Q: The target is the Hpt domain-containing protein from Kordiimonadales, and its sequence is: MMTDVPTFDPDPFERIKADVGEETARVLMASFRAEVEDALEALFAHHDGGNWALLDVESHALKSTARTFGALALGEAAERVEKEAEAGGVSEEAMAMLRETIIATLEATT
The binder is a nanobody, and its starting sequence is: QVQLVESGGGLVQPGGSLRLSCAASRSISSKYVVGWYRQAPGKERESVASHLPGVPAHYADSVKGRFTISRDNAKNTVYLQMNSLKPEDTAVYYCTTLRVGTLPRSWGQGTQVTVSS

A model of the two together, with the target as the first chain:
């Protein structure tokens, strides 16, 4: 598995904060955390229903958002789900890694 | 995807004013952070101003009191009013947007501002 990236690289978000100010950055982080929390429920529901097209679209979005905020491990886990969905089926292992990484990401951004 | 087109740049004397415009291809709502960056020759791109509705606008120290960011949602347009212009304000100015909860940023192609006697 692709698990040798750090959970969180602080540099991307520190750059955002420098550009937009601390108050705006706080709003952006809260929104990021809400999106990550929603993904935990939504992506698993798509997986249970075999909705690979929805998994593809939403894991792609999660990958992009995660990498922009510096959540590198989440970006990798989301990318794996995206690629497996494009190939026609997402493994239980990819979903388990995604869950673990979402939880770690939320803990790291508290 | 939001497409952005900047306009309003030009040549202006020190002490003069310009208003830059940035037309967005779709509605920019309260979910968008809008901003202006600039890049002078040989320098890194730097943030000039940014705004998220409900939060006070943020400005670089070098432009505070002289520049004002605003938006007109009916026209999907972001503005940068630049007053008391100085030669060190000479740069290409870029508009950018960042949607709250989704990334990445969108960038325009830039508009040249030259402040010279």
Structures and effects here are computed, not measured; each effect rests on how a structure prediction model scores the interface. What happens with p.His58Asn in CDR2 plus p.Leu98Phe in CDR3?

A: His58 packs against the target's Val20 and Gly21, while Leu98 only grazes its Leu28. The predicted effect is neutral, so the parent sequence stays. Asn58 keeps Val20 but loses Gly21, and Phe98 now packs on Val20 and Leu28. The small loss and the gain may cancel.

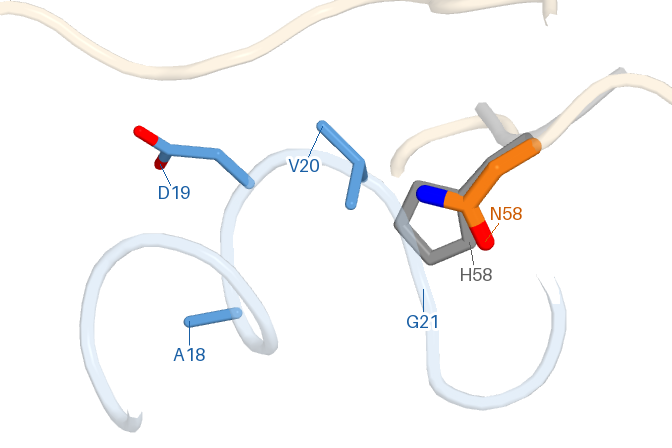
p.His58Asn, with the old side chain in gray, the new one in orange and the target's Ala18, Asp19, Val20 and Gly21 in blue. Throughout, dashed lines are the polar contacts of just the one model drawn; only those that persist from model to model count as bonds in the text.

Q: And p.Val33Met in CDR1 with p.Ser50Asp in CDR2?

A: Val33 sits on the target's Thr24 and Leu28, and Ser50 on its Val20. This mutant is disfavored by the calculation and is dropped. The model gives no pose reliable enough to read new contacts. Asp50 would bring negative charge close to the target's acidic Asp19, a possible cause, but the two replacements can't be separated.

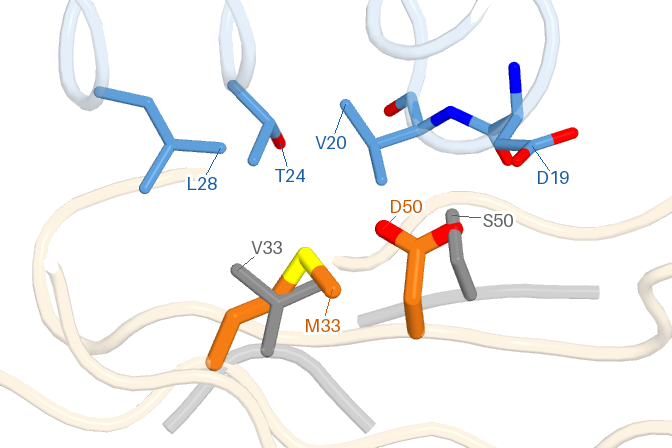
p.Val33Met and p.Ser50Asp near the target's Asp19, Val20, Thr24 and Leu28.

Q: What about p.Lys31Pro in CDR1?

A: Lys31 has no lasting contact with the target. The calculation neither favors nor disfavors the replacement, and the parent sequence is kept. Pro31 touches nothing on the target either, which fits a position outside the interface.

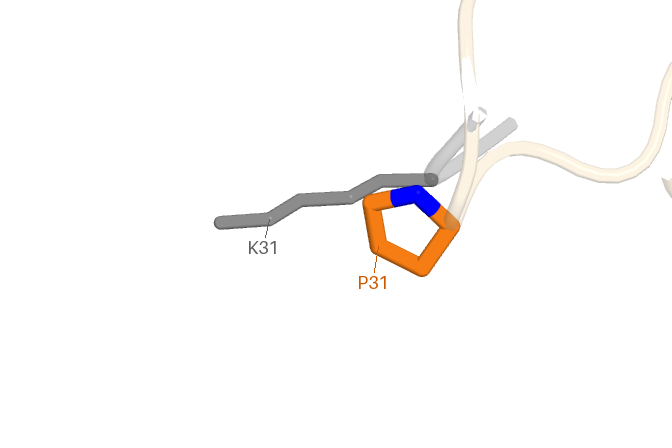
p.Lys31Pro, with no target residue close enough to be drawn.

Q: Next is p.Leu103Thr in CDR3. What does it change?

A: Leu103 packs on the target's Thr68. The replacement is expected to enhance affinity, and it is carried forward. Thr103 rests on the target's Ser64 instead. Trading one contact for another doesn't explain the gain.

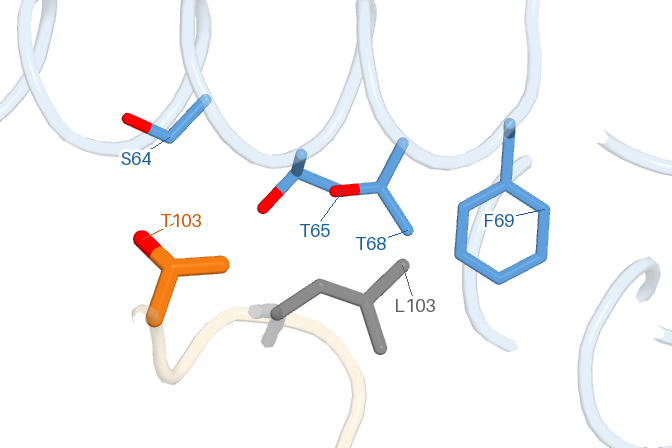
p.Leu103Thr beside the target's Ser64, Thr65, Thr68 and Phe69.

Q: With Thr103 in the parent sequence, what does p.Gly101His do?

A: Gly101, in CDR3, has no side chain, but its backbone hydrogen-bonds to the target's Glu35 and Thr65. The mutant is predicted to destabilize the complex, so Gly101 stays. No dependable pose emerges. The bulky, rigid ring may disturb those backbone bonds, though that is only a guess.

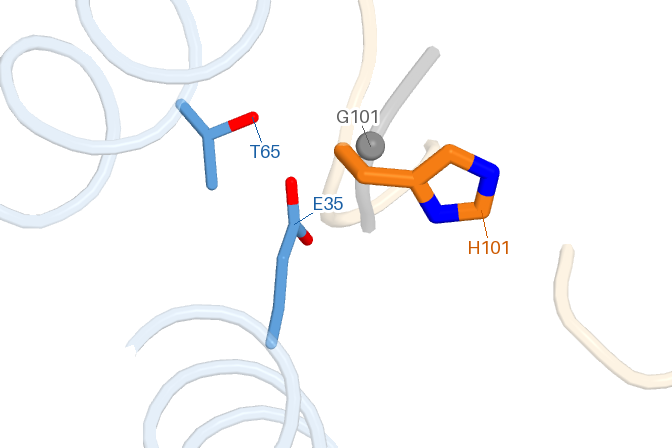
p.Gly101His near the target's Glu35 and Thr65.

Q: How does p.Ser29Asp in CDR1 fare?

A: Ser29 makes no steady contact with the target. Even so, the predicted effect is positive, and Asp29 joins the parent sequence. The new side chain doesn't settle on the target either, so the contacts leave this gain unexplained.

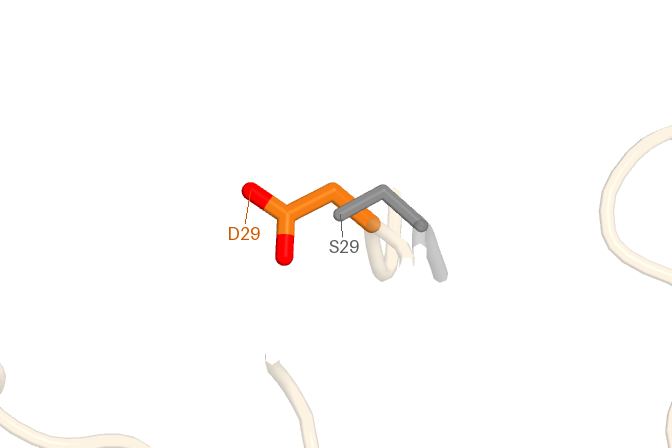
p.Ser29Asp, with no target residue close enough to be drawn.

Q: Now p.Ser50Leu in CDR2?

A: In this parent sequence, the Ser50 side chain hydrogen-bonds to the backbone of the target's Asp19 and packs on Val20. The replacement is strongly disfavored by the calculation and is rejected. The model no longer offers a trustworthy pose. Leucine can't form that hydrogen bond, which may be part of the reason.

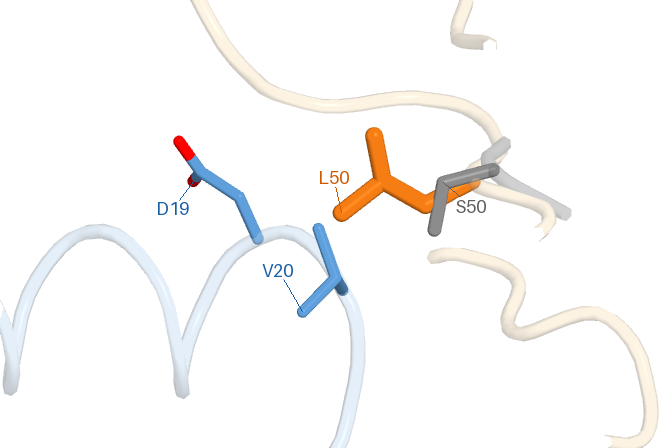
p.Ser50Leu, laid onto the earlier design's pose, beside the target's Asp19 and Val20.

Q: Does p.Thr103Gln alter anything?

A: Thr103 makes only slight contact with the target's Ser64. No real change in affinity is predicted, and Thr103 stays. Gln103 reaches His60 as well as Ser64, but lightly, while the binder's Val55 stops packing on the target's Thr24. The longer side chain seems to gain little that lasts.

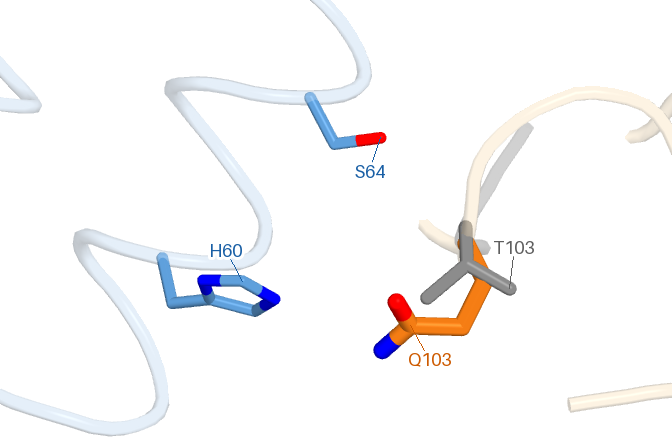
p.Thr103Gln near the target's His60 and Ser64.

Q: What of p.Ser50Gly together with p.Val55Ala, both in CDR2?

A: Ser50 holds the target's Asp19 and Val20 as before, and Val55 packs on Glu23 and Thr24. The mutant is expected to reduce affinity, so neither replacement is kept. The binder shifts: Gly50 just grazes Asp19, Ala55 keeps only Thr24, and Val33 leaves Thr24 and Leu28 for Asp19. Both replacements trim side chains, which may loosen the fit, but their shares are unknown.

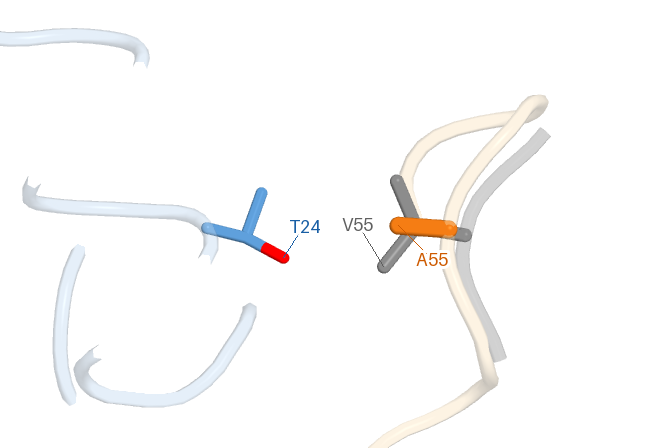
p.Val55Ala beside the target's Thr24, with the old binder laid onto the new pose.

Q: And p.Ser50Phe?

A: Ser50 is again the residue bonded to Asp19's backbone and packed on Val20. This time the predicted effect is close to nil, and the parent sequence stands. Phe50 packs on both target residues, although the binder's Ser47 loses its own hydrogen bond to the backbone of Asp19. The broad aromatic contact may make up for the lost bonds.

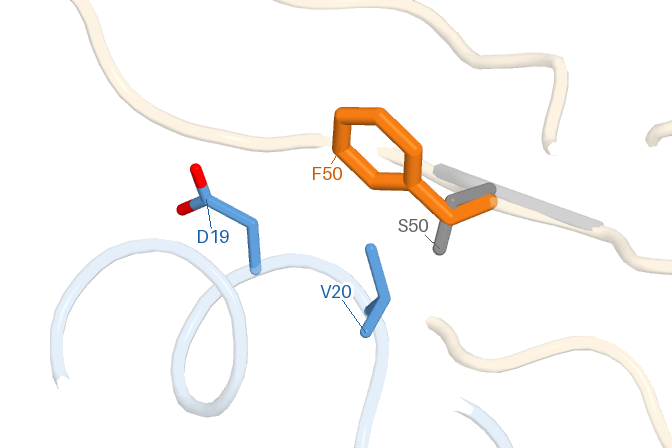
p.Ser50Phe against the target's Asp19 and Val20.

Q: Suppose p.Ser50Thr is paired with p.Leu98Thr?

A: Ser50 has the contacts just described, and Leu98 now packs on the target's Ile16. The pair is predicted to destabilize the complex severely and goes no further. No pose is reliable enough to show new contacts. Thr50 keeps a hydroxyl group, so the loss of greasy surface at 98 is a plausible cause, but the pair doesn't isolate it.

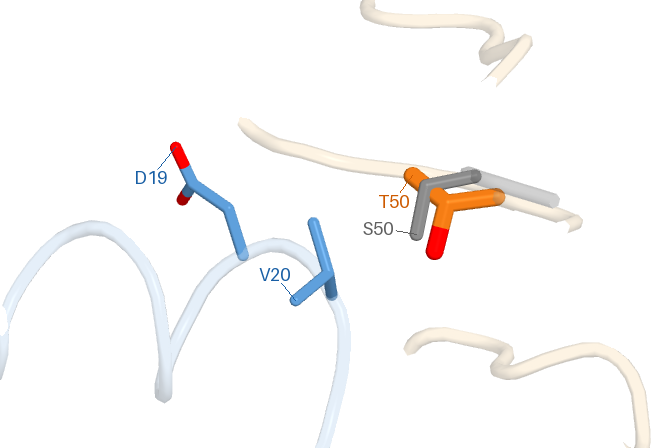
p.Ser50Thr near the target's Asp19 and Val20.

Q: What does p.Leu98Phe do alone, in the current parent sequence?

A: Leu98 packs on the target's Ile16. The calculation disfavors the mutant, and Leu98 remains. Phe98 abandons Ile16 for Leu28, Thr68 and Phe69. That is more contact, not less, so the contacts don't account for the drop; the larger ring may simply fit poorly.

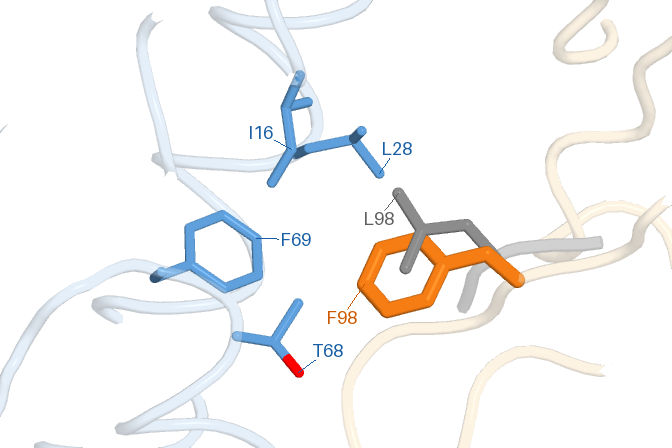
p.Leu98Phe among the target's Ile16, Leu28, Thr68 and Phe69.

Q: If phenylalanine is tolerated at 50, what about p.Ser50Tyr?

A: Ser50's bond to Asp19 and its packing on Val20 are again at stake. A large loss of affinity is predicted, and Ser50 stays. The pose can't be trusted, so nothing shows why tyrosine fares so much worse than phenylalanine, which differs by only one hydroxyl group.

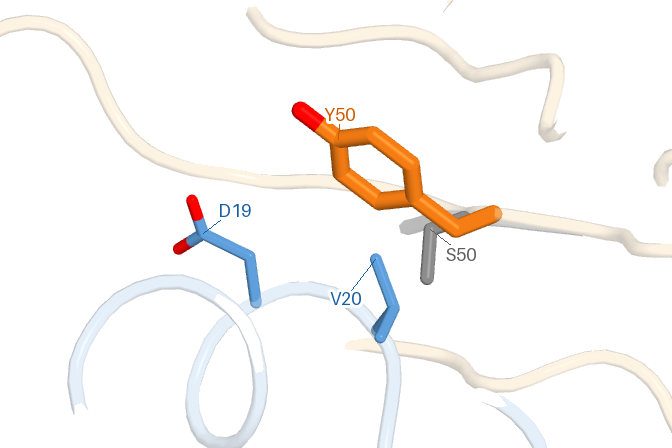
p.Ser50Tyr near the target's Asp19 and Val20.

Q: How about p.Pro53Thr in CDR2 with p.Pro104Val in CDR3?

A: Pro53 has no steady contact, and Pro104 only skims the target's Ser64. The predicted effect is negative, and both prolines are retained. Neither new residue holds the target. Elsewhere, Leu98 trades Ile16 for Leu28 and Val100 gains Val27, but Val33 loses Leu28 and Val55 loses Thr24. Without the rigid prolines the loops may settle differently; which one matters is unclear.

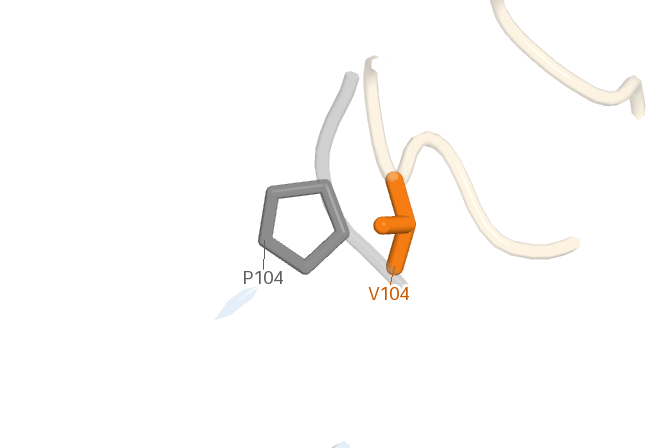
p.Pro104Val, with the old binder laid onto the new pose and no target residue close enough to be drawn.

Q: Consider p.Gly101Gln with p.Thr103Leu, which brings back the starting residue at 103.

A: Gly101's backbone bonds to the target's Thr65, and Thr103 lightly touches Ser64. The mutant is favored by the calculation, and both replacements are carried forward. Gln101 hydrogen-bonds to the target's Ser31 and packs on Glu35, while Leu103 packs on Thr65, Thr68 and Phe69. Leu98 also gains Leu28, though Val55 loses Thr24. The wider contact probably helps, but the credit belongs to the pair.

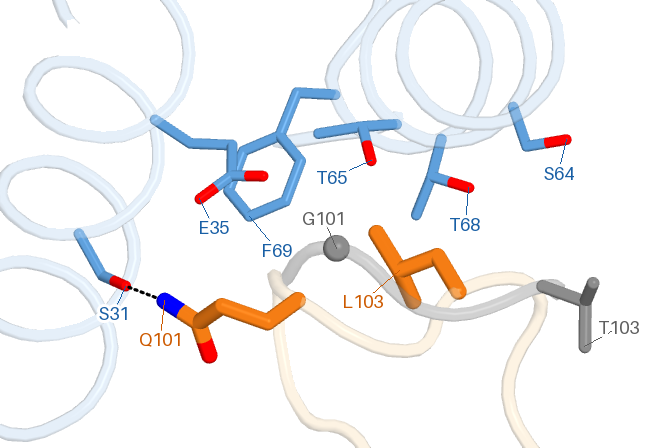
p.Gly101Gln and p.Thr103Leu among the target's Ser31, Glu35, Ser64, Thr65, Thr68 and Phe69.

Q: In this new parent sequence, is p.Leu98Ile a mild change?

A: Leu98 packs on the target's Leu28. The replacement is predicted to destabilize the complex strongly, so it is discarded. Ile98 scarcely meets Leu28, and Val100 gives up Phe32, Glu35 and Phe69 for Leu28. Arg105 gains a salt bridge with Asp19, evidently not enough to compensate. The different shape of isoleucine may be what unsettles the loop.

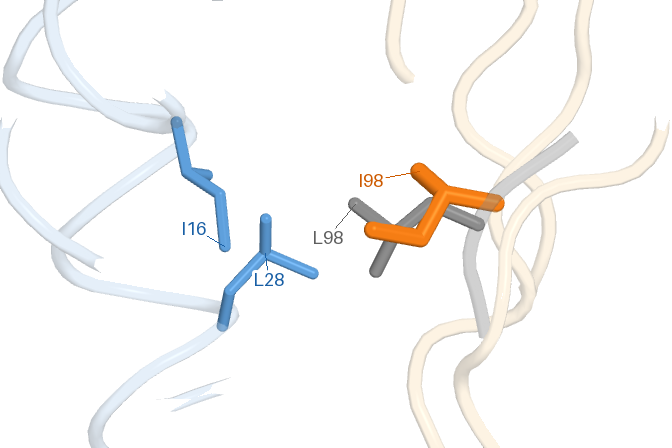
p.Leu98Ile beside the target's Ile16 and Leu28.

Q: And p.Arg99Asn, next door in CDR3?

A: Arg99 has no steady contact with the target. Yet the calculation heavily disfavors the mutant, and Arg99 stays. Asn99 makes no contact either, but Val33 loses Leu28 and Gln101 loses its bond to Ser31. The effect looks indirect; perhaps the larger, charged arginine helps to support the loop.

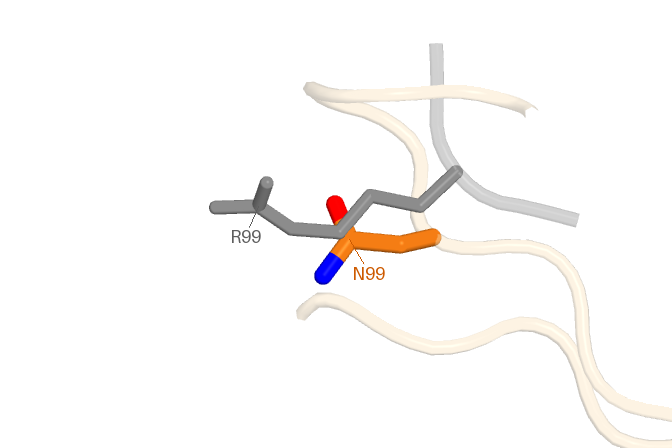
p.Arg99Asn, with no target residue close enough to be drawn.

Q: What does p.Val100Ser do?

A: Val100, in CDR3, packs on the target's Ser31, Phe32, Glu35 and Phe69. The replacement is expected to reduce affinity greatly and is refused. Ser100 hydrogen-bonds to Glu35 but packs only on Phe69; Gln101 also loses Ser31, and Leu103 loses Thr65. One polar bond seems a poor exchange for greasy packing.

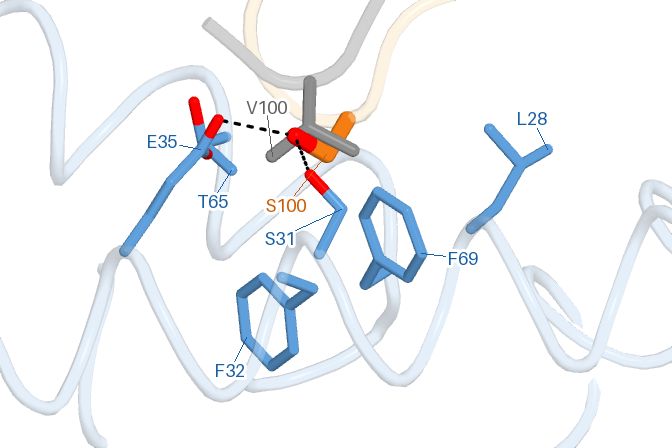
p.Val100Ser near the target's Leu28, Ser31, Phe32, Glu35, Thr65 and Phe69.

Q: And p.Pro104Glu?

A: Pro104 lightly touches the target's Ser64. The predicted effect is negative, and the proline is kept. Glu104 loses that touch, Val33 and Leu98 both lose Leu28, and Val100 swaps Ser31 for Leu28. Losing the rigid proline may let the loop drift.

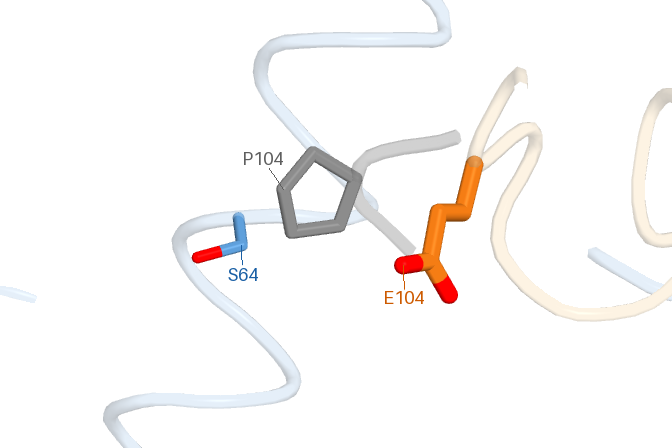
p.Pro104Glu beside the target's Ser64.

Q: Which sequence is best overall?

A: It is the mutant that gained Gln101 and Leu103. Because Leu103 is also the starting residue, only p.Ser29Asp and p.Gly101Gln separate it from the start. It is strongly favored over the start by the calculation, though its modelled interface is only moderately certain. The final sequence is: QVQLVESGGGLVQPGGSLRLSCAASRSIDSKYVVGWYRQAPGKERESVASHLPGVPAHYADSVKGRFTISRDNAKNTVYLQMNSLKPEDTAVYYCTTLRVQTLPRSWGQGTQVTVSS

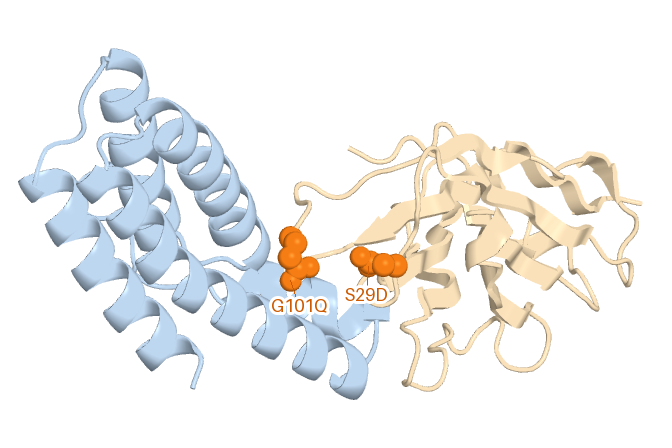
The whole final complex, with the target in pale blue, the binder in pale orange and the side chains that differ from the start as orange spheres.

Q: So what does this target want from a binder?

A: The predictions favor a greasy CDR3 centre. Val100 should stay hydrophobic to pack around Phe32 and Phe69, and Leu98 should stay leucine: isoleucine is much worse, and phenylalanine is worse alone, though neutral beside Asn58 in the starting design. Positions 101 and 103 are best chosen together. Glutamine with leucine does well, whereas threonine beats leucine when 101 is glycine, and histidine at 101 hurts.

Around the target's Asp19, polar side chains suit: Tyr37, Ser47 and His58 all hydrogen-bond there in the final model. Position 50 wants small, polar serine. Phenylalanine is tolerated, but leucine and tyrosine are to be avoided; aspartate, glycine and threonine failed only in pairs, so their own effects are unknown. Val33, Leu52 and Val55 supply hydrophobic contact along Glu23, Thr24, Val27 and Leu28, though none was tested alone.

Contact isn't everything. The predictions favor keeping Arg99 and Pro104 to preserve the loop, and Asp29 for a gain that remains unexplained.